Target: Roadblock/LC7 domain-containing protein from the DPANN group.

Target sequence: MGVRQFIGNALRGFAQTVLDMDDTRVPQEHLVALQDLLARQAFNQAPSDLKELVEGLRRKHIVDSISISQTNGSLLASSTGNGASEVITASALFNYVQSEIPKSEVVLIKASPSWNMLFKYNSKIFIIKAPMHLTTIELRAISNEVEEFLIRAKKEADAPAKG

Starting binder sequence: MEIRFVRPDDPAPDLEEFEAARATYRPLLAVLVDPATGRLTVYYPEYAEAAERIYRRAREIFGDRLEGIVIDFLAD

Predicted structure:
Amino acid sequence: MGVRQFIGNALRGFAQTVLDMDDTRVPQEHLVALQDLLARQAFNQAPSDLKELVEGLRRKHIVDSISISQTNGSLLASSTGNGASEVITASALFNYVQSEIPKSEVVLIKASPSWNMLFKYNSKIFIIKAPMHLTTIELRAISNEVEEFLIRAKKEADAPAKG
Amino acid sequence: MEIRFVRPDDPAPDLEEFEAARATYRPLLAVLVDPATGRLTVYYPEYAEAAERIYRRAREIFGDRLEGIVIDFLAD
């Protein structure tokens, strides 16, 4: 049972509900709420949900998993459902390496059959597992997309109400 | 634990994967684990004193699957 199939089924069911309302006029406040819900589902699922962004990046870069933590090991997002304990141990390892080698910014670990790539960007630790290591350009592309999403989400949250 | 310090050009099993990583990154430290003996081969000796400690910490997480570690900075 895949996430893609679940999302597709939810959108199909919502569209059919809207179509079944053709024969009766929907009160204005219900139309506004329905339009808002549909817009939020279309955009919140695609661009504004950090977990969905991270899953999209996982697919785009053809890696096995992407997880993001705060520096203290708290999970921010993961393309897997059980990333919290893995993130805690991986972030602790990255922090330990940095305590030994303060200049370190990337830790690559080959643990058969996968490479585990750990790096910090803007106070967040990225943990990427893949069958092949990524280039520094790809690692930065991933972290830049995450940062751009977070900046956009903050701007939307901080926007004043329109009068 | 046995530790060997070698230059990056010395051959080792599966070195090709680490050579590609080394060419892409400018590593501060690289550690390869011999799967048959568990011997560590340490490259880039500037930080070699930390190699065993970092290996032990990574080994706690990855166990017998651990084949090697590369540590670098993201130069630009």

Both the structures and the effects on binding described here were computed from models, and none of them has been tested at the bench.

## Design 1: D72S

Binding to the target after D72S: improved, tentatively, by prediction. D72 sat on strand 4 of the binder, where its backbone paired with the backbone of target E105 and V106. S72 kept both of those hydrogen bonds, so the change was confined to the side chain. A likely reason for the gain is charge: aspartate placed a negative group near target E105, also negative, and serine is neutral. D72S was carried forward into the parent sequence.

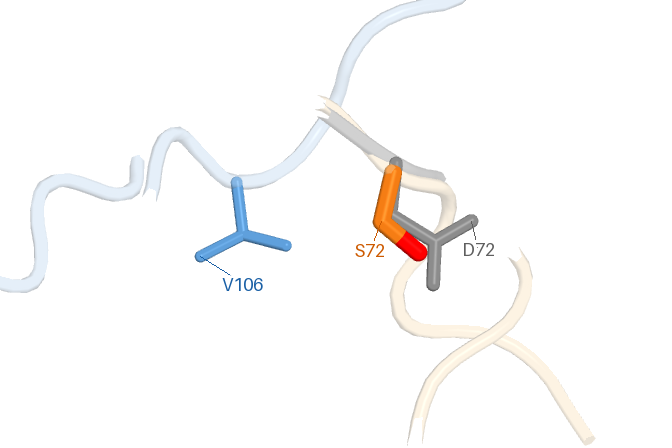
D72S beside target V106, with the old side chain in gray, the new one in orange and the target in blue. In every panel, a dashed line is a polar contact in that particular model; the text counts only contacts that most of the models share.

## Design 2: I71F and A75Y

Taken together, I71F and A75Y may well bind the target less tightly than the parent sequence, according to the prediction. I71, on strand 4, packed against target V97, I101, S104 and V107. F71 kept all of these except S104. Near the end of the chain, A75 had made only slight contact with the target, while Y75 gained a backbone hydrogen bond to E105 and packed on R140. The binder also shifted on the target, and L74 lost its backbone hydrogen bond to R140. The larger ring at 71 may have fitted poorly, but the pair does not show which change was responsible. The parent sequence stayed as it was.

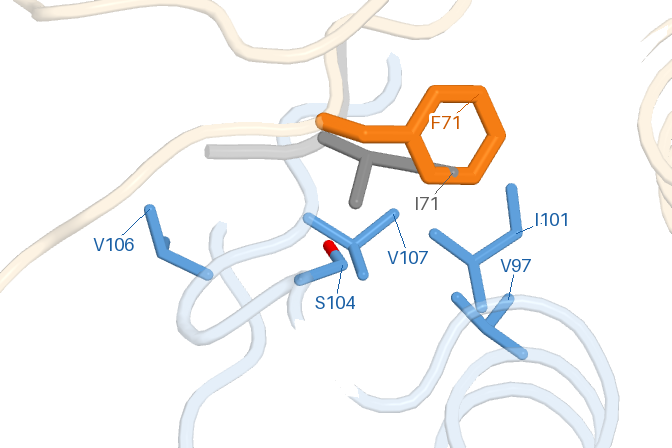
I71F near target V97, I101, S104, V106 and V107, with the old binder laid onto the new pose.

## Design 3: A75P

Applied to this binder, A75P was predicted to be neutral for binding the target. A75 lay in the C-terminal loop and only brushed target E105 and R140. P75 added a backbone hydrogen bond to R140. One extra contact at the edge of the interface was probably too little to matter. The change was not kept.

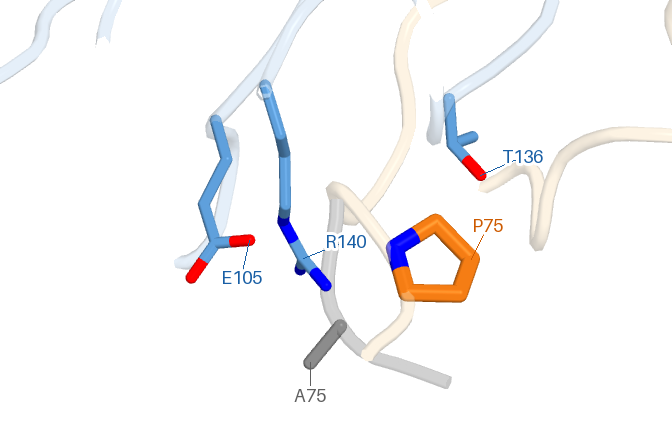
A75P near target E105, T136 and R140.

## Design 4: A75F

Predicted affinity flag for A75F: flat. F75 made a backbone hydrogen bond to target E105 and packed on R140, the same two contacts that Y75 had made in design 2. An aromatic ring here therefore seemed to be tolerated without being rewarded, perhaps because the site is at the margin of the interface. This made I71F the more likely source of the predicted loss in design 2, though phenylalanine is not tyrosine and the question stayed open. The parent sequence was unchanged.

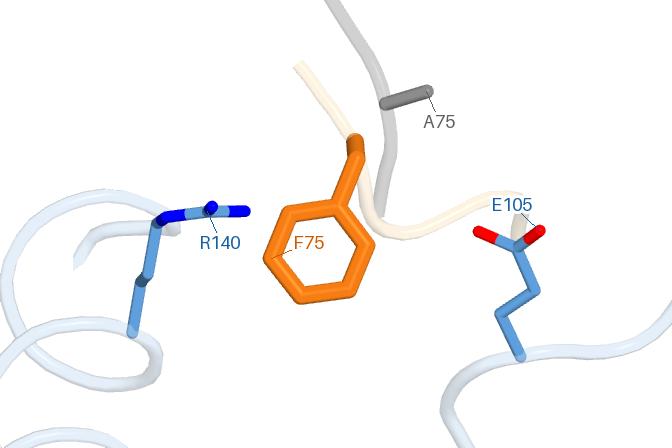
A75F near target E105 and R140.

## Design 5: E17V, Y25D, A50E and I54A

According to the structural model, the combination of E17V, Y25D, A50E and I54A decreased binding to the target. On helix 1, E17 had formed a salt bridge with target K110 and packed on W115; V17 only packed on K110. Y25 had packed on V106, L108, T136 and L139 and used its side chain to hydrogen-bond the backbone of L134, whereas D25 barely reached T136. On helix 2, I54 had packed on Y96, V97 and E100, and A54 kept only a trace of that. E50 touched E100 and I101. The binder shifted, and its E16 picked up a salt bridge with K110 and contacts with W115. Losing two large side chains from a mostly nonpolar surface probably outweighed that gain, although the four changes cannot be separated. None was kept.

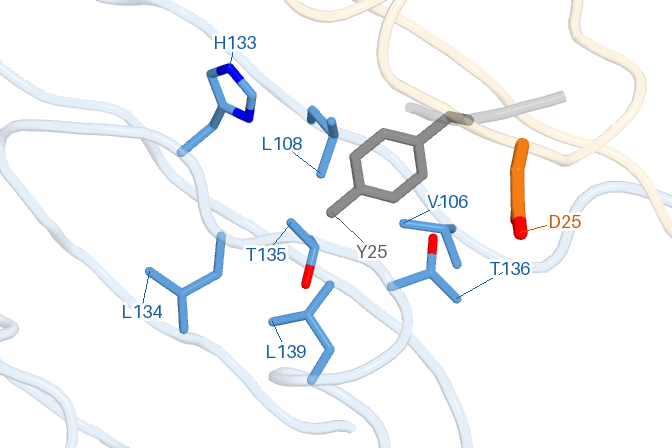
Y25D near target V106, L108, H133, L134, T135, T136 and L139.

## Design 6: I69M and S72E

Binding to the target after I69M and S72E: reduced, tentatively, by prediction. Both residues were on strand 4. I69 had made light contact with target V107, L108 and I109, and M69 packed on I109. E72 kept the backbone pairing with E105 and V106 and packed on V106. The pose moved, however, and on helix 1 E17 lost its packing on W115, T24 on T135 and Y25 on V106. E72 returned a negative charge to the neighborhood of target E105, which may have contributed, as the result of D72S would suggest. I69M was not tested separately. The parent sequence stayed in place.

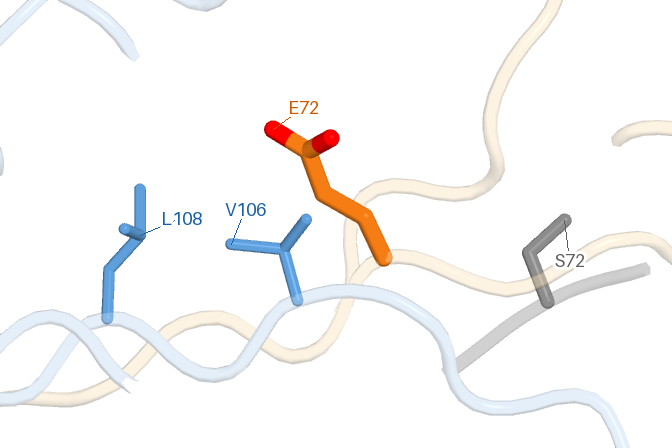
S72E near target V106 and L108, with the old binder laid onto the new pose.

## Design 7: L28H and L66R

Taken together, L28H and L66R may well bind the target far less tightly than the parent sequence, according to the prediction. L28, on strand 2, had packed on target K103 and S104, and H28 made no lasting contact. L66, in the loop before strand 4, had lightly touched I109, K110 and A111; R66 lightly touched K110 and S112. Next to it, R65 lost its packing on A111 and its backbone hydrogen bond with S112. Arginine beside target K110 sets two positive charges close together, a plausible cause of the drop, but the design did not isolate it. Neither change was kept.

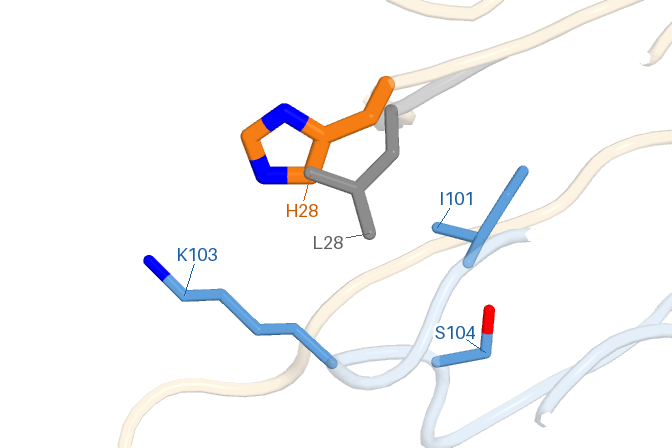
L28H near target I101, K103 and S104.

## Design 8: I69L and F73L

Applied to this binder, I69L and F73L together were predicted to be detrimental to binding the target. L69 packed on target I109, which I69 had only brushed. F73, at the end of strand 4, had packed on K103, while L73 made only slight contact with I101, K103, S104 and E105. Elsewhere, I71 lost its packing on I101 and A58 on L93. Leucine lacks the broad aromatic face of phenylalanine, which may explain the weaker hold on K103. The parent sequence was retained.

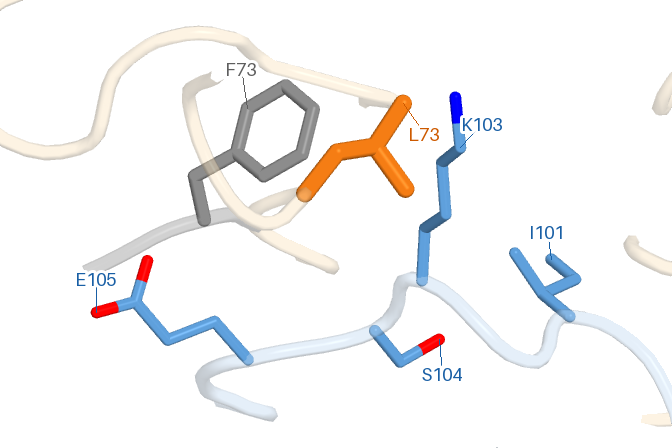
F73L near target I101, K103, S104 and E105.

## Design 9: L66A, E67M, S72D and L74F

Predicted affinity flag for L66A, E67M, S72D and L74F together: down. E67, on strand 4, had formed a salt bridge with target K110 and a hydrogen bond to S112, besides pairing with K110 through its backbone. M67 kept only the backbone pairing. D72 restored the starting residue with its backbone contacts intact, and A66 still made only light contact. F74 spread over E105, V106, F119, T136, L139 and R140, more of the target than L74 had covered. That added packing did not rescue the design, perhaps because uncharged methionine cannot form a salt bridge with K110. No single change could be blamed with certainty, and none was carried forward.

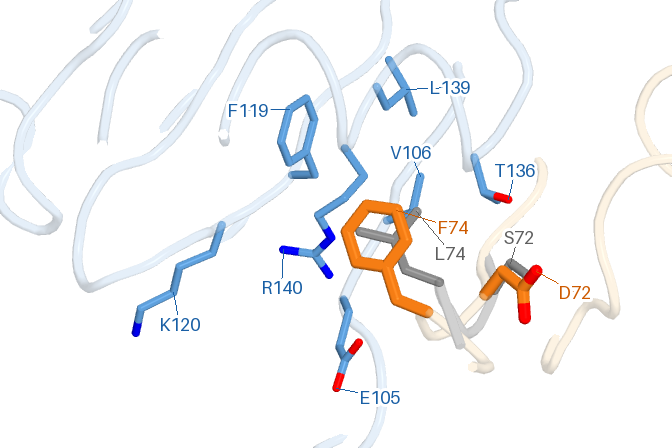
L74F and S72D near target E105, V106, F119, K120, T136, L139 and R140.

## Design 10: F62W and G68Q

According to the structural model, F62W and G68Q together left binding to the target unaffected. F62, on helix 2, packed on target I109, A111 and N116. W62 kept all three and added L93. Q68, on strand 4, preserved the backbone pairing with K110 and packed on K110 and W115. A58 lost its contact with L93. Tryptophan is also large and aromatic, so it probably filled the same role as phenylalanine. The parent sequence did not change.

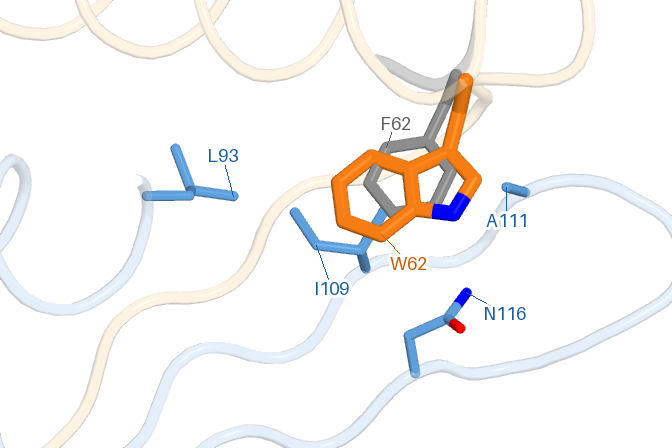
F62W near target L93, I109, A111 and N116.

## Design 11: R65K, L66R, E67R and I69L

Binding to the target after R65K, L66R, E67R and I69L: strongly reduced, tentatively, by prediction. R65 had packed on target A111 and paired with the backbone of S112, and K65 held neither contact. E67 had bridged to K110, and R67 made no lasting contact at all. R66 packed on A111 and L69 on I109. The pose shifted, and the backbone pairing of G68 with K110 and of V70 with L108 was lost as well. Replacing E67 with arginine turned an attraction to K110 into a repulsion, a likely contributor among four changes. None was kept.

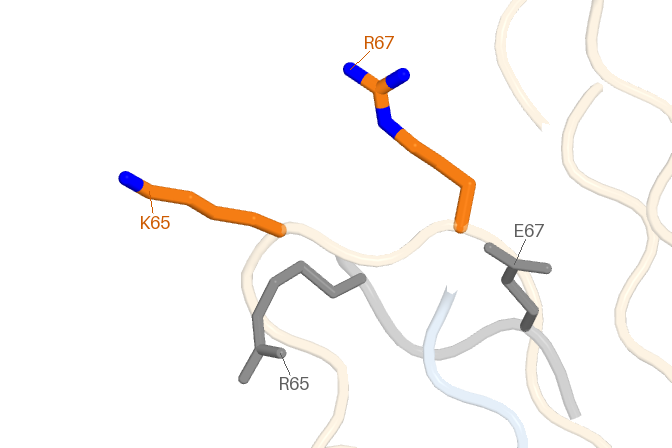
E67R and R65K, with the old binder laid onto the new pose and no target residue close enough to be drawn.

## Design 12: F62L

Taken alone, the F62L variant may well bind the target less tightly than the parent sequence, according to the prediction. F62 had packed on target I109, A111 and N116, but L62 reached only A111. Leucine is smaller and not aromatic, so it probably left part of this surface uncovered. As a single change, this was direct evidence for position 62. F62 stayed.

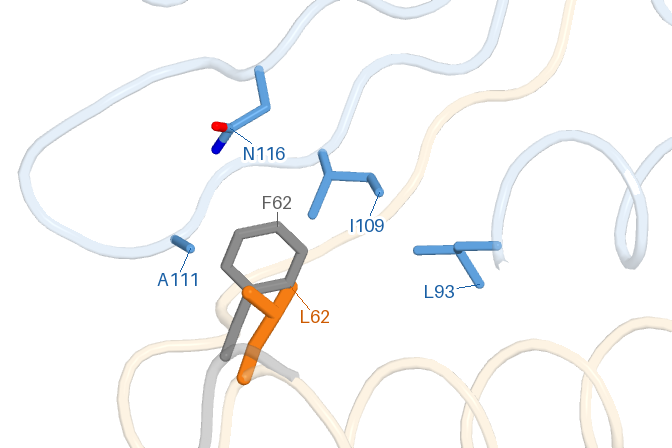
F62L near target L93, I109, A111 and N116.

## Design 13: F18M, L28E, F62Y and S72T

Applied to this binder, F18M, L28E, F62Y and S72T together were predicted to be detrimental to binding the target. On helix 1, F18 had packed on target K110 and W115, and M18 made no steady contact. E28 likewise lost the packing of L28 on K103 and S104. Y62 kept every contact of F62, and T72 kept the backbone pairing and added a side-chain hydrogen bond to the backbone of V106. The pose shifted, loosening E17, T24 and Y25. Loss of the aromatic ring at 18 was a plausible cause, though not an isolated one. The parent sequence was kept.

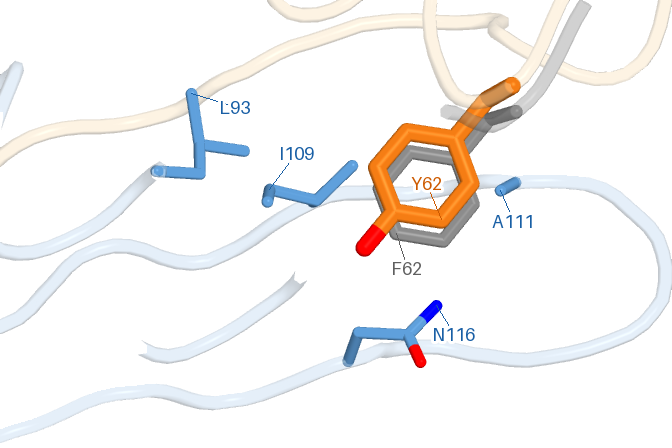
F62Y near target L93, I109, A111 and N116.

## Design 14: A12L, L28R, A30L and L74E

Predicted affinity flag for A12L, L28R, A30L and L74E together: up. Positions 12 and 30 did not touch the target before or after. R28 gave up the packing of L28 on target K103 and S104. L74 had packed on E105, V106 and T136, with backbone hydrogen bonds to E105 and R140, while E74 only brushed E105 and V106. The one recorded gain was F73 packing on S104. The contacts therefore do not explain the improvement, and no single change can be credited. All four were carried forward into the parent sequence.

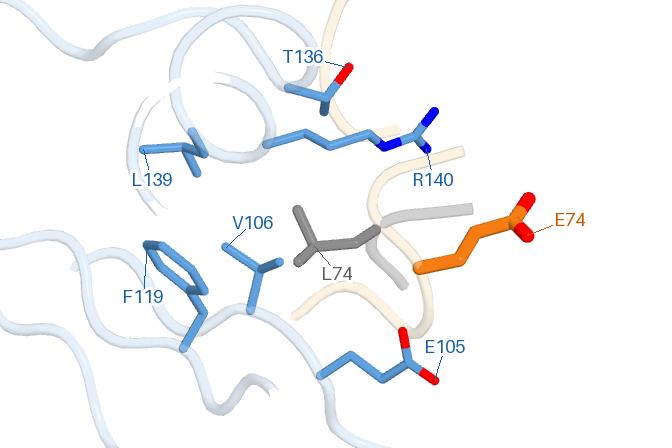
L74E near target E105, V106, F119, T136, L139 and R140.

## Design 15: L15H and E52L

According to the structural model, L15H and E52L together increased binding to the target. L15, in the loop before helix 1, and E52, on helix 2, did not touch the target, and neither did their replacements. Nearby, R57 gained packing on target L93, and A50 lost its contact with E100. Such small shifts do not account for the result. Both changes joined the parent sequence.

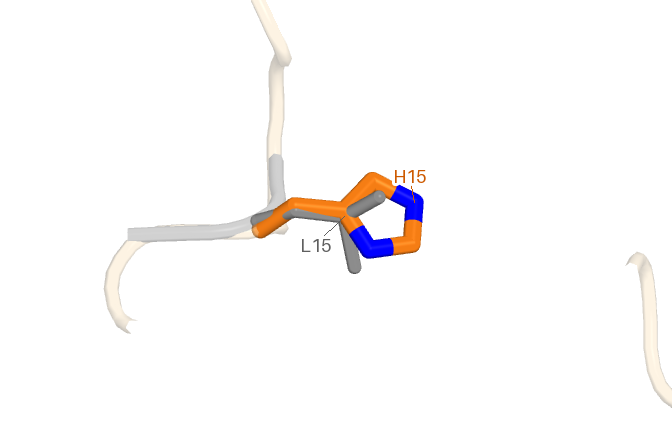
L15H, with no target residue close enough to be drawn.

## Design 16: E17W and R53Y

Binding to the target after E17W and R53Y: strongly reduced, tentatively, by prediction. E17 had held target K110 by a salt bridge, made a hydrogen bond to W115 and packed on it, and formed a backbone hydrogen bond to H133. W17 packed on K110 and W115 but kept none of the polar contacts. On helix 2, R53 had formed a salt bridge with E100, while Y53 packed on Y96 instead. F18 also lost K110 and W115. Both changes removed a charge that had been paired with the target, which probably hurt, but their shares were unclear. Neither was kept.

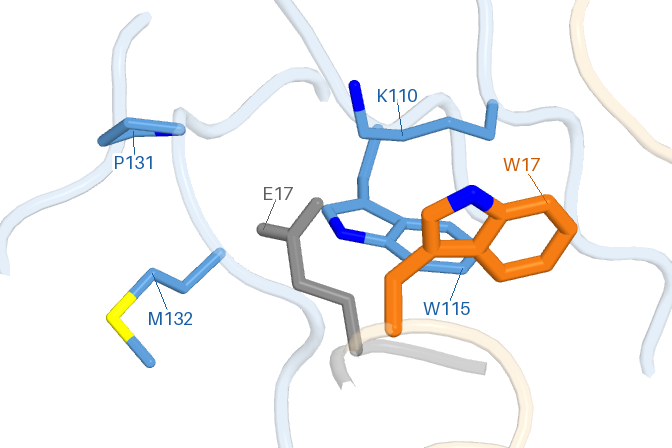
E17W, from the design that also carried R53Y, near target K110, W115, P131 and M132.

## Design 17: A21Y and L29V

Taken together, A21Y and L29V may well bind the target about as tightly as the parent sequence, according to the prediction. A21, on helix 1, had packed on target H133 with a backbone hydrogen bond to it. Y21 lost that bond but packed on both L108 and H133. V29, on strand 2, packed on I101. Y25 lost V106, L108 and its bond to the backbone of L134, and gained T135. The new packing by Y21 may have roughly offset what Y25 gave up. The parent sequence was unchanged.

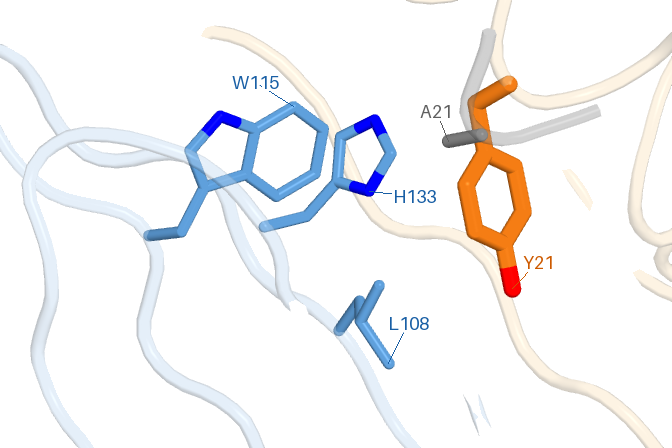
A21Y near target L108, W115 and H133.

## Design 18: E17W

Applied to this binder, E17W alone was predicted to be strongly detrimental to binding the target. W17 again packed on target K110 and W115, and again lacked the salt bridge to K110, the hydrogen bond to W115 and the backbone bond to H133. F18 lost its packing on K110. A bulky neutral ring probably could not replace the negative charge facing K110. This single change was enough for a large predicted loss, so R53Y was not needed to explain design 16. E17 was retained.

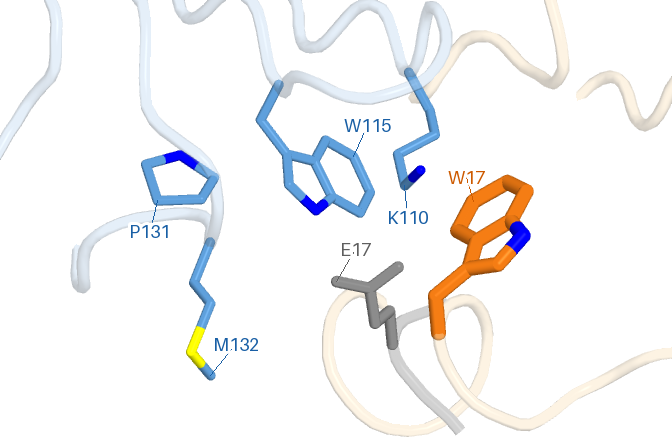
E17W as a single change near target K110, W115, P131 and M132.

## Final sequence

The best design overall was the one from design 15, carrying D72S, A12L, L28R, A30L, L74E, L15H and E52L. It was predicted to bind far more tightly than the starting binder.

Final binder sequence: MEIRFVRPDDPLPDHEEFEAARATYRPRLLVLVDPATGRLTVYYPEYAEAALRIYRRAREIFGDRLEGIVISFEAD

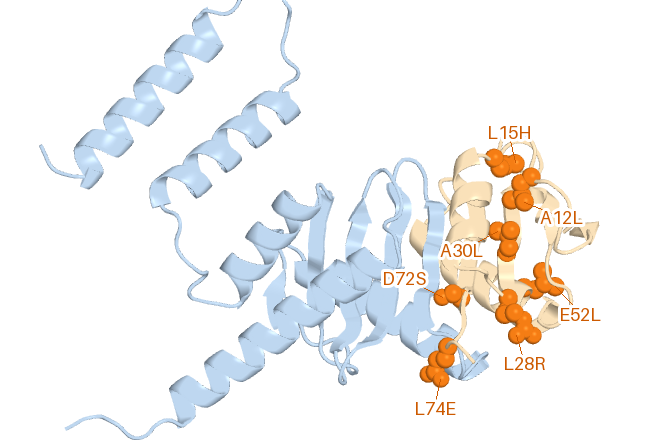
The whole final complex, with the target in pale blue, the binder in pale orange and the changed side chains as orange spheres.

## What this target wants from a binder

The predictions favor a negative side chain facing target K110. E17 had the clearest support, since E17W alone was costly. E67 appeared to do the same job: designs with methionine or arginine there fell, though always alongside other changes. Extra positive charge near K110 is best avoided, as both designs with L66R dropped sharply, again in company.

Position 62 favors a large aromatic side chain against target I109, A111 and N116. Tryptophan was tolerated alongside G68Q, and leucine alone was not. F18 over K110 and W115, Y25 over V106, L108, T136 and L139, and I54 over Y96, V97 and E100 look worth keeping, although their replacements were only tried in groups. R53 pairs with E100, but its own importance was never isolated.

Strand 4 should keep its backbone pairing with target E105, V106, L108 and K110. At position 72, next to E105, a small neutral serine was favored over aspartate; the designs that brought back an acid there also fell, with other changes present. I71 and F73 are safer left alone, on weaker evidence.

Position 75 tolerated proline and phenylalanine with no predicted benefit. Packing by L28 and L74 seems dispensable, since the group containing L28R and L74E improved despite losing it. Finally, changes away from the interface can accompany predicted gains that contacts do not explain, so contact counting alone is a poor guide here.